# Tuning a minibinder against a YbgC/FadM thioesterase

The starting design is a 68-residue minibinder modelled against a YbgC/FadM family acyl-CoA thioesterase from Thermodesulfobacteriota.

Target sequence: MVRTPYRVIYGDTDCGGVMYYGNYLRLFEIGRTEWIRRVGIAYKEIEERFEVILPVVEVFAKYKSPAFYDDLLEIETQLTEAKPLKLRFDYRIFREGNLLVQGYTVHVPIGKDMKAKRLPVELYELLKNHTTALSSER

Starting design: QPPIPYSELLNEDGEDPEGTDLRQVEFEVTLTSADPDSEYDKEQGREILRVLSEMNPGLTFSVRLVRQ

This is the structural model for those sequences.
Amino acid sequence: MVRTPYRVIYGDTDCGGVMYYGNYLRLFEIGRTEWIRRVGIAYKEIEERFEVILPVVEVFAKYKSPAFYDDLLEIETQLTEAKPLKLRFDYRIFREGNLLVQGYTVHVPIGKDMKAKRLPVELYELLKNHTTALSSER
Amino acid sequence: QPPIPYSELLNEDGEDPEGTDLRQVEFEVTLTSADPDSEYDKEQGREILRVLSEMNPGLTFSVRLVRQ
């Protein structure tokens, strides 16, 4: 589990200072990118070293309370499922300890030809070994 | 040509999806909403589609609003 701070900027919000729902998906991406970096590989290295792209193929988001311009958010990210052809990340977004949004994304690995391909074994085992569990014993 | 449903891509009982061209798959996003008929939530749905399309060039998404 990785926690990533994010300050809401004016460009994230509507004219009333309320964050657009779609921009929480960008926050999910920010959290996911930082999570992957923390397990020892940059997202860019996955693309360059393993020749794999991880597009989002399913999104779920439950919006409990809005975020506003200049809020300081915490994006909590964890990998909750890792299979050779499927990854799932779960997210929670907090403002001062209060849960605003929770959701998940599902990814299918593809090659540069946009065709589904199994994660290379080295990458799969790295990700699988860092799947978040109830304890820290990973 | 009708797109391939997402459920066929990750169906555990179906064929191994390896090799499937994701450009031929239609991905559905569900937006939970207190009022799916509101113009505000409809605008949010269009914004979600725009963001997903920008993040995933070449993939096709649709959004369905579902009452919470």

A long binder loop runs across target L85, V108 and the stretch from D113 to R118. The binder's first strand lies against target V57 and Y63, while its helix rests on target Y21, G22 and L25.

All structures and outcomes here are computed, and none is confirmed by experiment. Each variant is compared with the baseline, the best design so far.

## R23->L

Binder R23, in the long loop, hydrogen-bonds to the backbone of target D113 and lies against M114. With leucine there, predicted affinity is much lower, and the starting design remains the baseline. The variant cannot be placed reliably on the target, but one plausible cost is that leucine's side chain cannot donate a hydrogen bond.

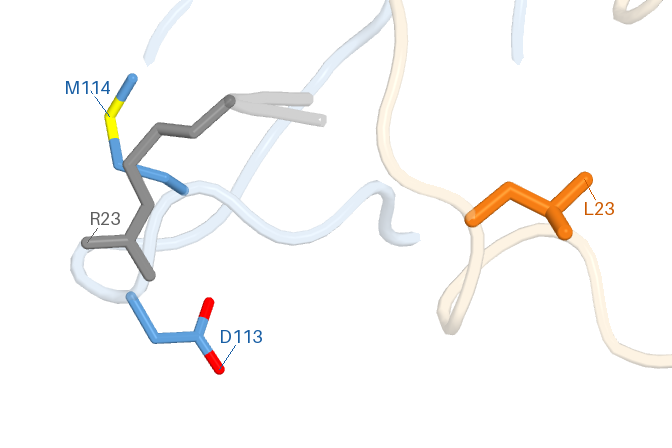
R23->L laid onto the earlier design's pose near target D113 and M114, with the old side chain gray, the new one orange and target residues blue. These views use one predicted model apiece and draw its polar contacts as dashes; some don't hold up in repeat predictions, and the text doesn't count them.

## E18->A and L22->I

In the same loop, E18 forms a salt bridge and a hydrogen bond with target R118, while L22 contacts target V108 and I110 and pairs backbones with M114. The variant is predicted to bind more weakly and is dropped. Its pose is uncertain, and either the missing charge or isoleucine's different branching could be responsible.

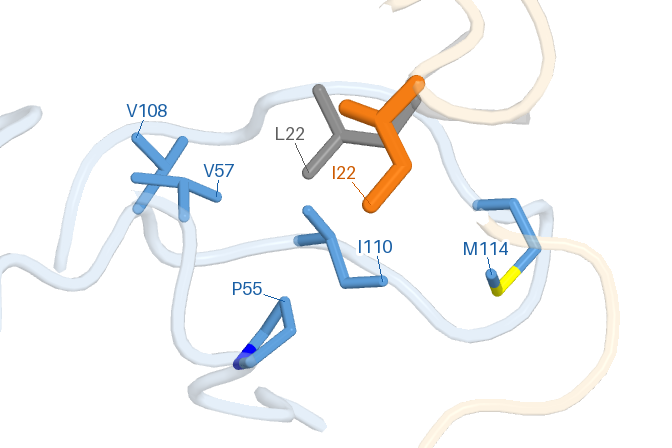
L22->I near target P55, V57, V108, I110 and M114.

## P17->V and G19->Q

Loop residue P17 touches target L85, and binder G19 shares a backbone hydrogen bond with target A116. This pair comes out behind in the prediction and is set aside. No dependable pose emerges. Proline restricts a backbone and glycine permits unusual turns, so replacing either may disturb the loop's shape.

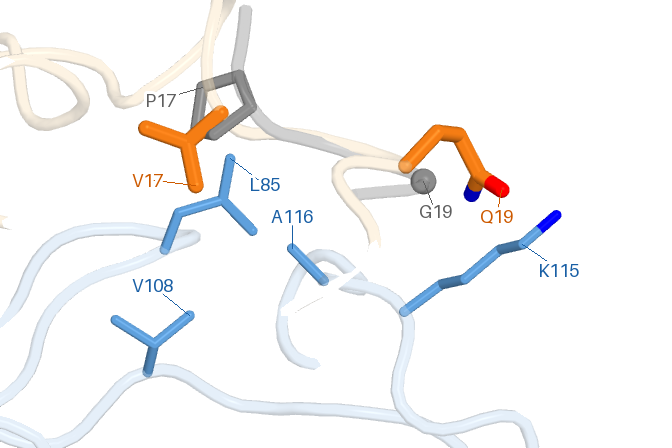
P17->V and G19->Q near target L85, V108, K115 and A116.

## T32->V

T32, on the binder's first strand, only grazes target F60, A61 and K62. The valine variant is predicted to bind much more tightly and becomes the baseline.

V32 settles against target F60 and K62 and makes backbone hydrogen bonds with A61 and Y63. Binder E28 gains one with target V59, although binder Y6 loses its bond to target E58. Valine replaces threonine's hydroxyl with a methyl group and suits a strand, so better nonpolar packing probably helps the two backbones pair.

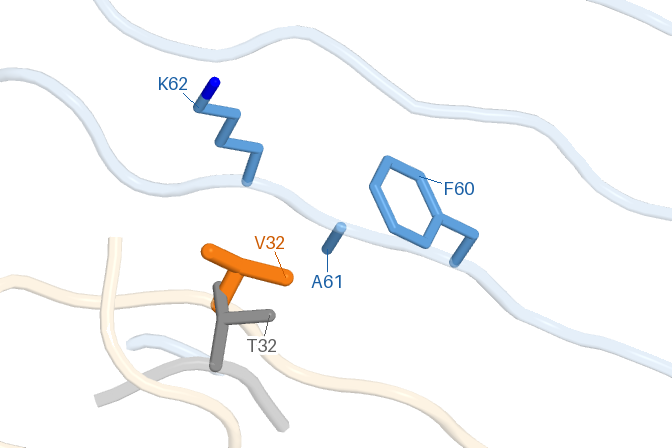
T32->V beside target F60, A61 and K62.

## R23->K and V29->L

In this baseline, loop residue R23 rests on target M114 and strand residue V29 on target V59. The variant is predicted to bind much worse, so neither mutation is kept.

K23 still touches target M114 and bonds to the D113 backbone, while L29 contacts target E58 and V59. However, binder E28 and T30 lose their backbone bonds to target V59 and A61. The larger leucine may pry the strands apart, though its effect is not isolated.

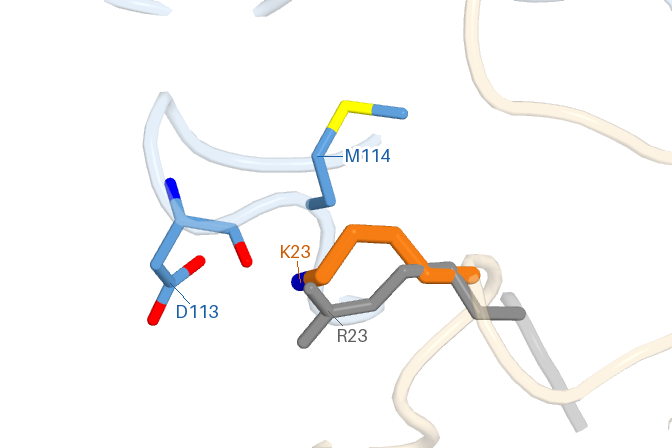
R23->K beside target D113 and M114.

## E18->D and V29->F

Binder E18 touches target L85 and K117 and forms a salt bridge with R118; binder V29 meets target V59. Predicted affinity is far lower, and the baseline stands.

The shorter D18 loses the salt bridge. F29 still contacts target V59, but backbone bonds to target V59 and Y63 disappear. Lost reach in the loop and added bulk on the strand could both contribute.

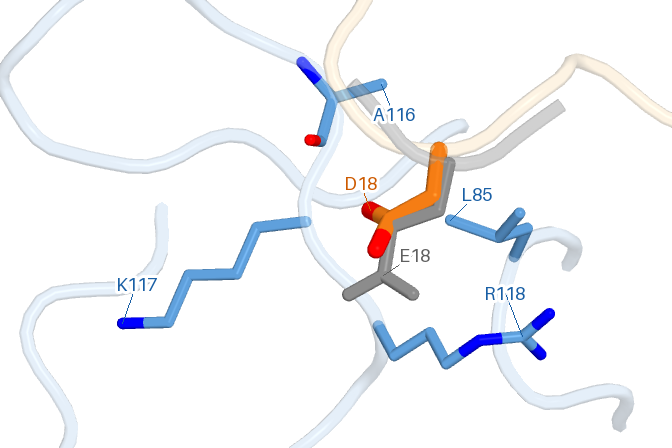
E18->D near target L85, A116, K117 and R118.

## Q68->E

The binder's C-terminal Q68 leans on target K62. Glutamate comes out behind in the prediction and is not retained. It keeps that contact and adds a salt bridge to the lysine, so the contacts do not explain the result. An exposed charge pair does not always repay the cost of shedding water.

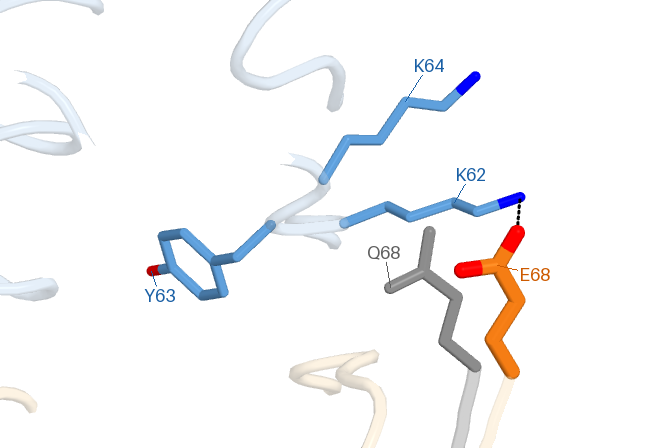
Q68->E near target K62, Y63 and K64.

## Q44->H

Q44, on the binder's helix, lies against target Y21 and hydrogen-bonds to its backbone. The variant is predicted to bind far more weakly, so glutamine stays.

H44 touches Y21 without the hydrogen bond, and the binder strand loses backbone bonds to target V59 and Y63. The rigid ring probably cannot place a donor where glutamine does, which may shift the whole binder.

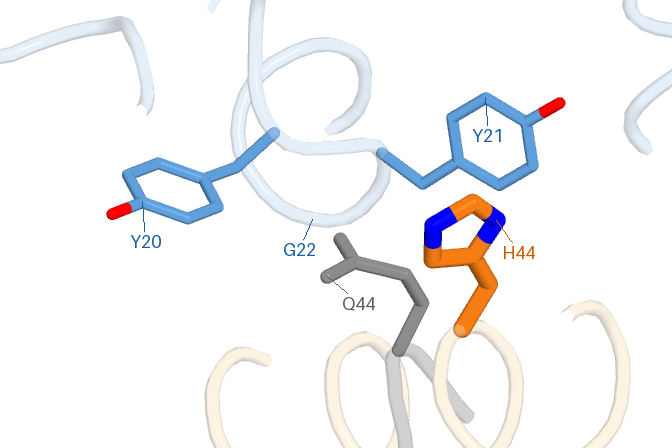
Q44->H beside target Y20, Y21 and G22.

## E28->D

Strand residue E28 meets target V59 through a backbone hydrogen bond. With aspartate, predicted affinity is higher, and this becomes the baseline. The backbone bond persists, and binder Y40 gains a hydrogen bond to target D14. Nothing local explains the advantage of the shorter side chain.

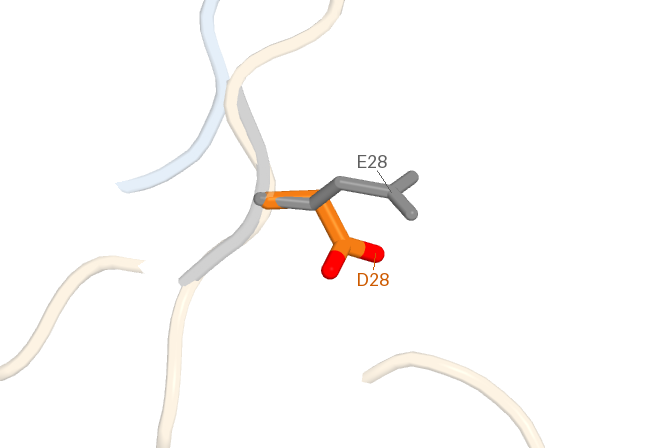
E28->D, with no target residue close enough to draw.

## S7->Y and E18->V

Loop residue S7 hydrogen-bonds to target E58 and touches V106, while binder E18 holds its salt bridge with target R118. The pair is predicted to bind worse and is discarded.

Y7 finds no lasting contact, and V18 touches target L85 and R118 without a charge to offer. Both mutations remove polar interactions, so either may account for the decline.

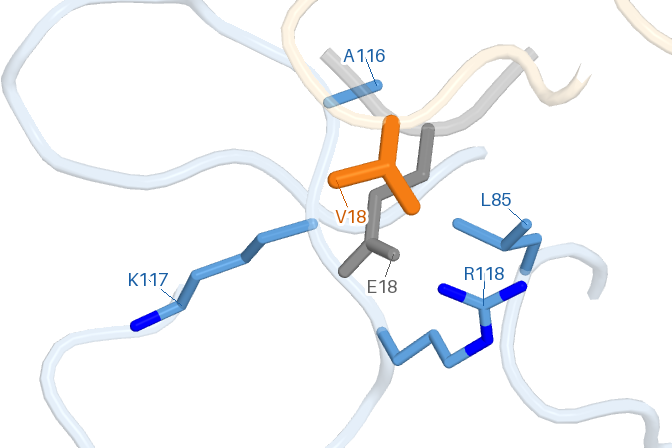
E18->V near target L85, A116, K117 and R118.

## D16->L and S33->V

Loop residue D16 has no stable target contact in this baseline, and strand residue S33 touches target Y21. The variant comes out ahead in the prediction, and both mutations carry forward.

L16 brushes target L85 and V108, and V33 stays against target Y21. Both put nonpolar side chains near hydrophobic surface, a likely benefit that cannot be assigned to either alone.

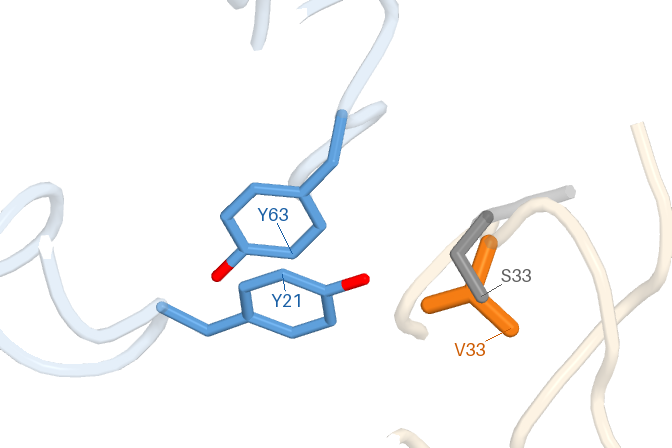
S33->V beside target Y21 and Y63.

## D28->E

Binder D28 pairs its backbone with target V59. Restoring glutamate leaves predicted affinity about the same, so the baseline keeps aspartate. The backbone bond remains, and the bond from binder Y40 to target D14 now appears with glutamate. Aspartate's earlier advantage therefore seems to depend on context.

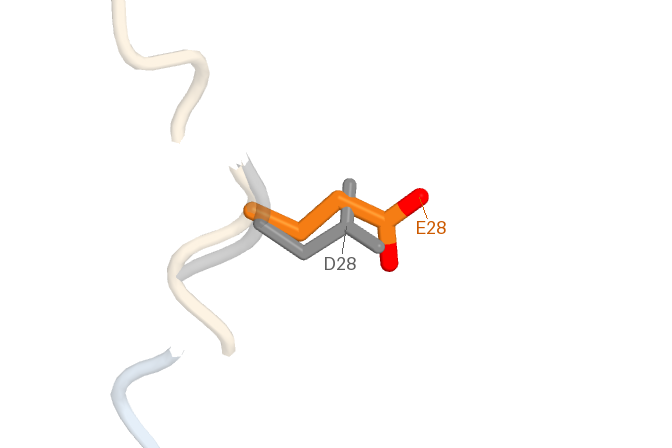
D28->E, with no target residue within drawing range.

## E15->Q

Loop residue E15 lies against target K83 and L85. Glutamine is predicted to bind about equally well and is not adopted. It keeps both contacts and adds a hydrogen bond to the L85 backbone, suggesting that a negative charge is dispensable here.

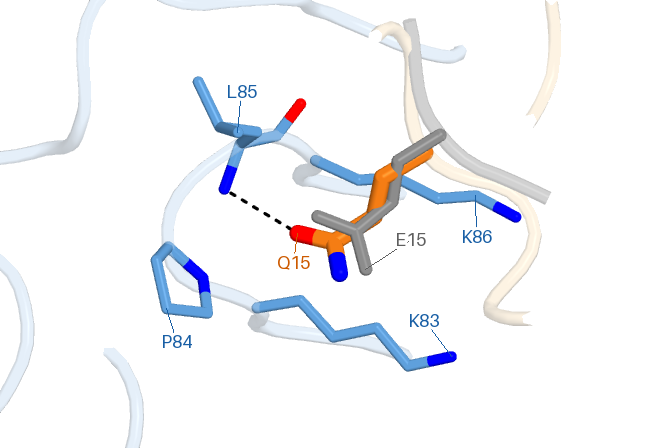
E15->Q near target K83, P84, L85 and K86.

## D13->N and E15->M

The backbone of loop residue D13 hydrogen-bonds to target K83, and binder E15 touches target K83 and L85. The prediction is essentially level, leaving the baseline in place. N13 and M15 preserve these contacts, probably because neither the backbone bond nor the packing requires an acid.

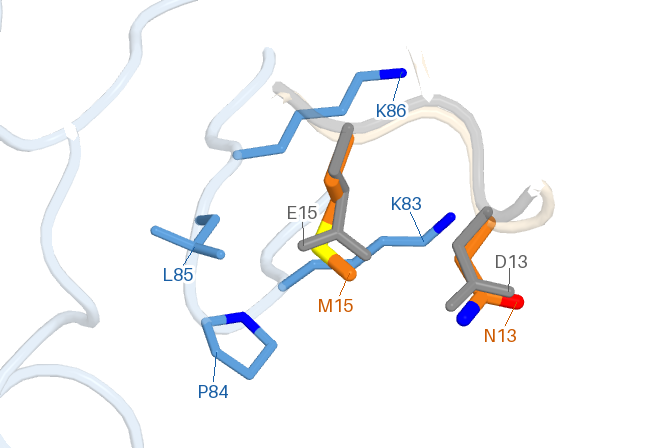
D13->N and E15->M near target K83, P84, L85 and K86.

## E15->D and V29->A

Binder E15 contacts target K83 and L85, and binder V29 contacts target V59. Predicted affinity hardly moves, and the baseline is unchanged.

D15 trades its packing for a salt bridge with target K83, while A29 scarcely reaches target V59. Unless the two effects cancel, position 29 appears to tolerate shrinking better than growing.

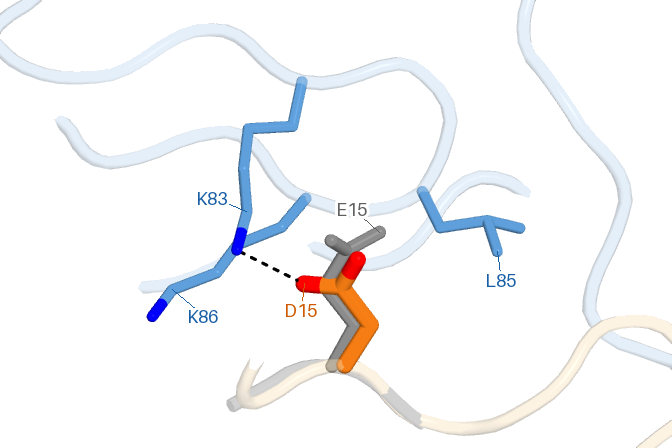
E15->D near target K83, L85 and K86.

## L16->W

Loop residue L16 makes only glancing contact with target L85 and V108. Tryptophan is predicted to bind more weakly, so leucine stays.

W16 presses against target V57 and V108, but binder E18, L22 and L52 lose contact with target L85, A116 and L25, respectively. The large ring may gain its place by displacing the surrounding loop.

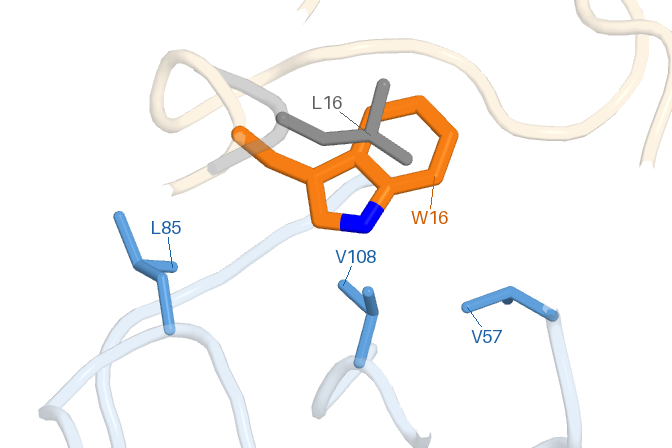
L16->W near target V57, L85 and V108.

## D13->A and Q68->T

Binder D13 bonds through its backbone to target K83, and terminal Q68 now hydrogen-bonds to the backbone of target Y63. The variant roughly ties with the baseline in the prediction and is not kept. A13 retains its backbone bond, while T68 makes no consistent contact, so neither original side chain seems essential.

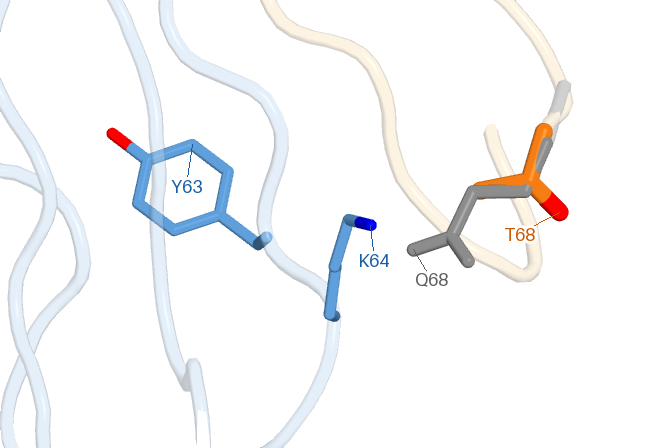
Q68->T near target Y63 and K64.

## F27->A and D28->E

On the binder's first strand, F27 rests on target V57 and D28 pairs backbones with target V59. The variant is predicted to bind better and becomes the baseline.

A27 still touches target V57, and E28 now makes backbone bonds with both V57 and V59. Removing the ring may let the strands pair further along. D28->E alone is neutral on the same baseline, which points to F27->A, by itself or together with glutamate.

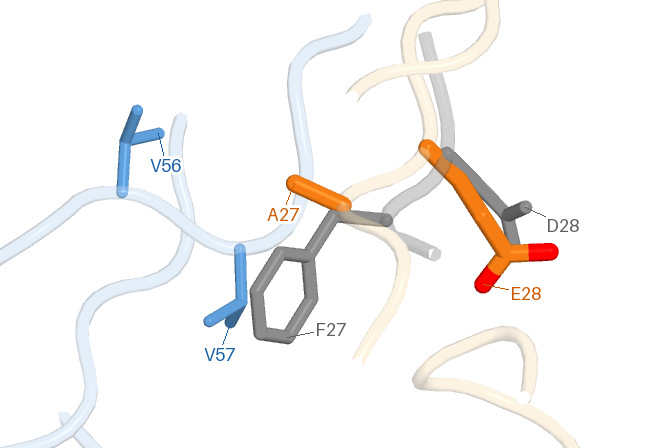
F27->A and D28->E near target V56 and V57.

## The resulting design

The best design carries D16->L, F27->A, T32->V and S33->V, with position 28 back at glutamate. It is predicted to bind much more tightly than the starting design, and its interface is modelled with confidence.

Final sequence: QPPIPYSELLNEDGELPEGTDLRQVEAEVTLVVADPDSEYDKEQGREILRVLSEMNPGLTFSVRLVRQ

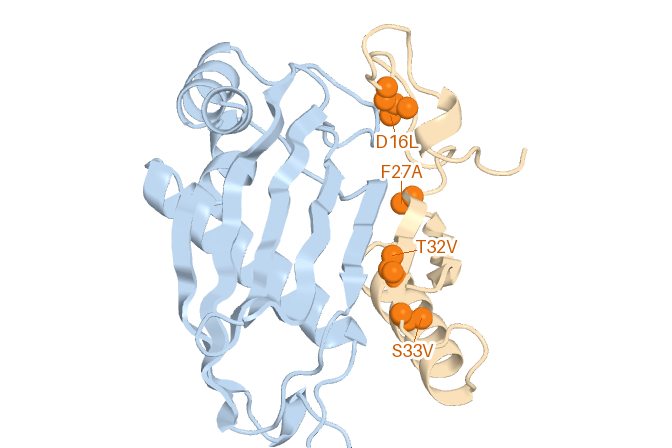
The final complex, with the target pale blue, the binder pale orange and side chains that differ from the start as orange spheres.

## What this target wants from a binder

The predictions favor a binder strand whose positions 28, 30 and 32 pair backbones with target V57 through Y63. Valine at binder position 32, against target F60 and K62, gives the clearest gain. A small side chain suits position 27, and valine or alanine appears acceptable at 29. Nonpolar residues at 16 and 33 are favored as a pair.

Around that strand, the predictions favor keeping binder Q44 for the backbone of target Y21, and binder R23 for target D113 and M114. Binder E18 seems to need both length and charge to engage target R118, although it is only ever changed alongside another residue. The same caveat applies to keeping binder P17, G19 and L22. Binder positions 13 and 15 are comparatively tolerant.

The predictions disfavor tryptophan at binder position 16, histidine at 44, leucine at 23, glutamate at 68 and probably extra bulk at 29. A new side-chain contact is no guarantee of higher predicted affinity, especially when backbone pairing is lost elsewhere.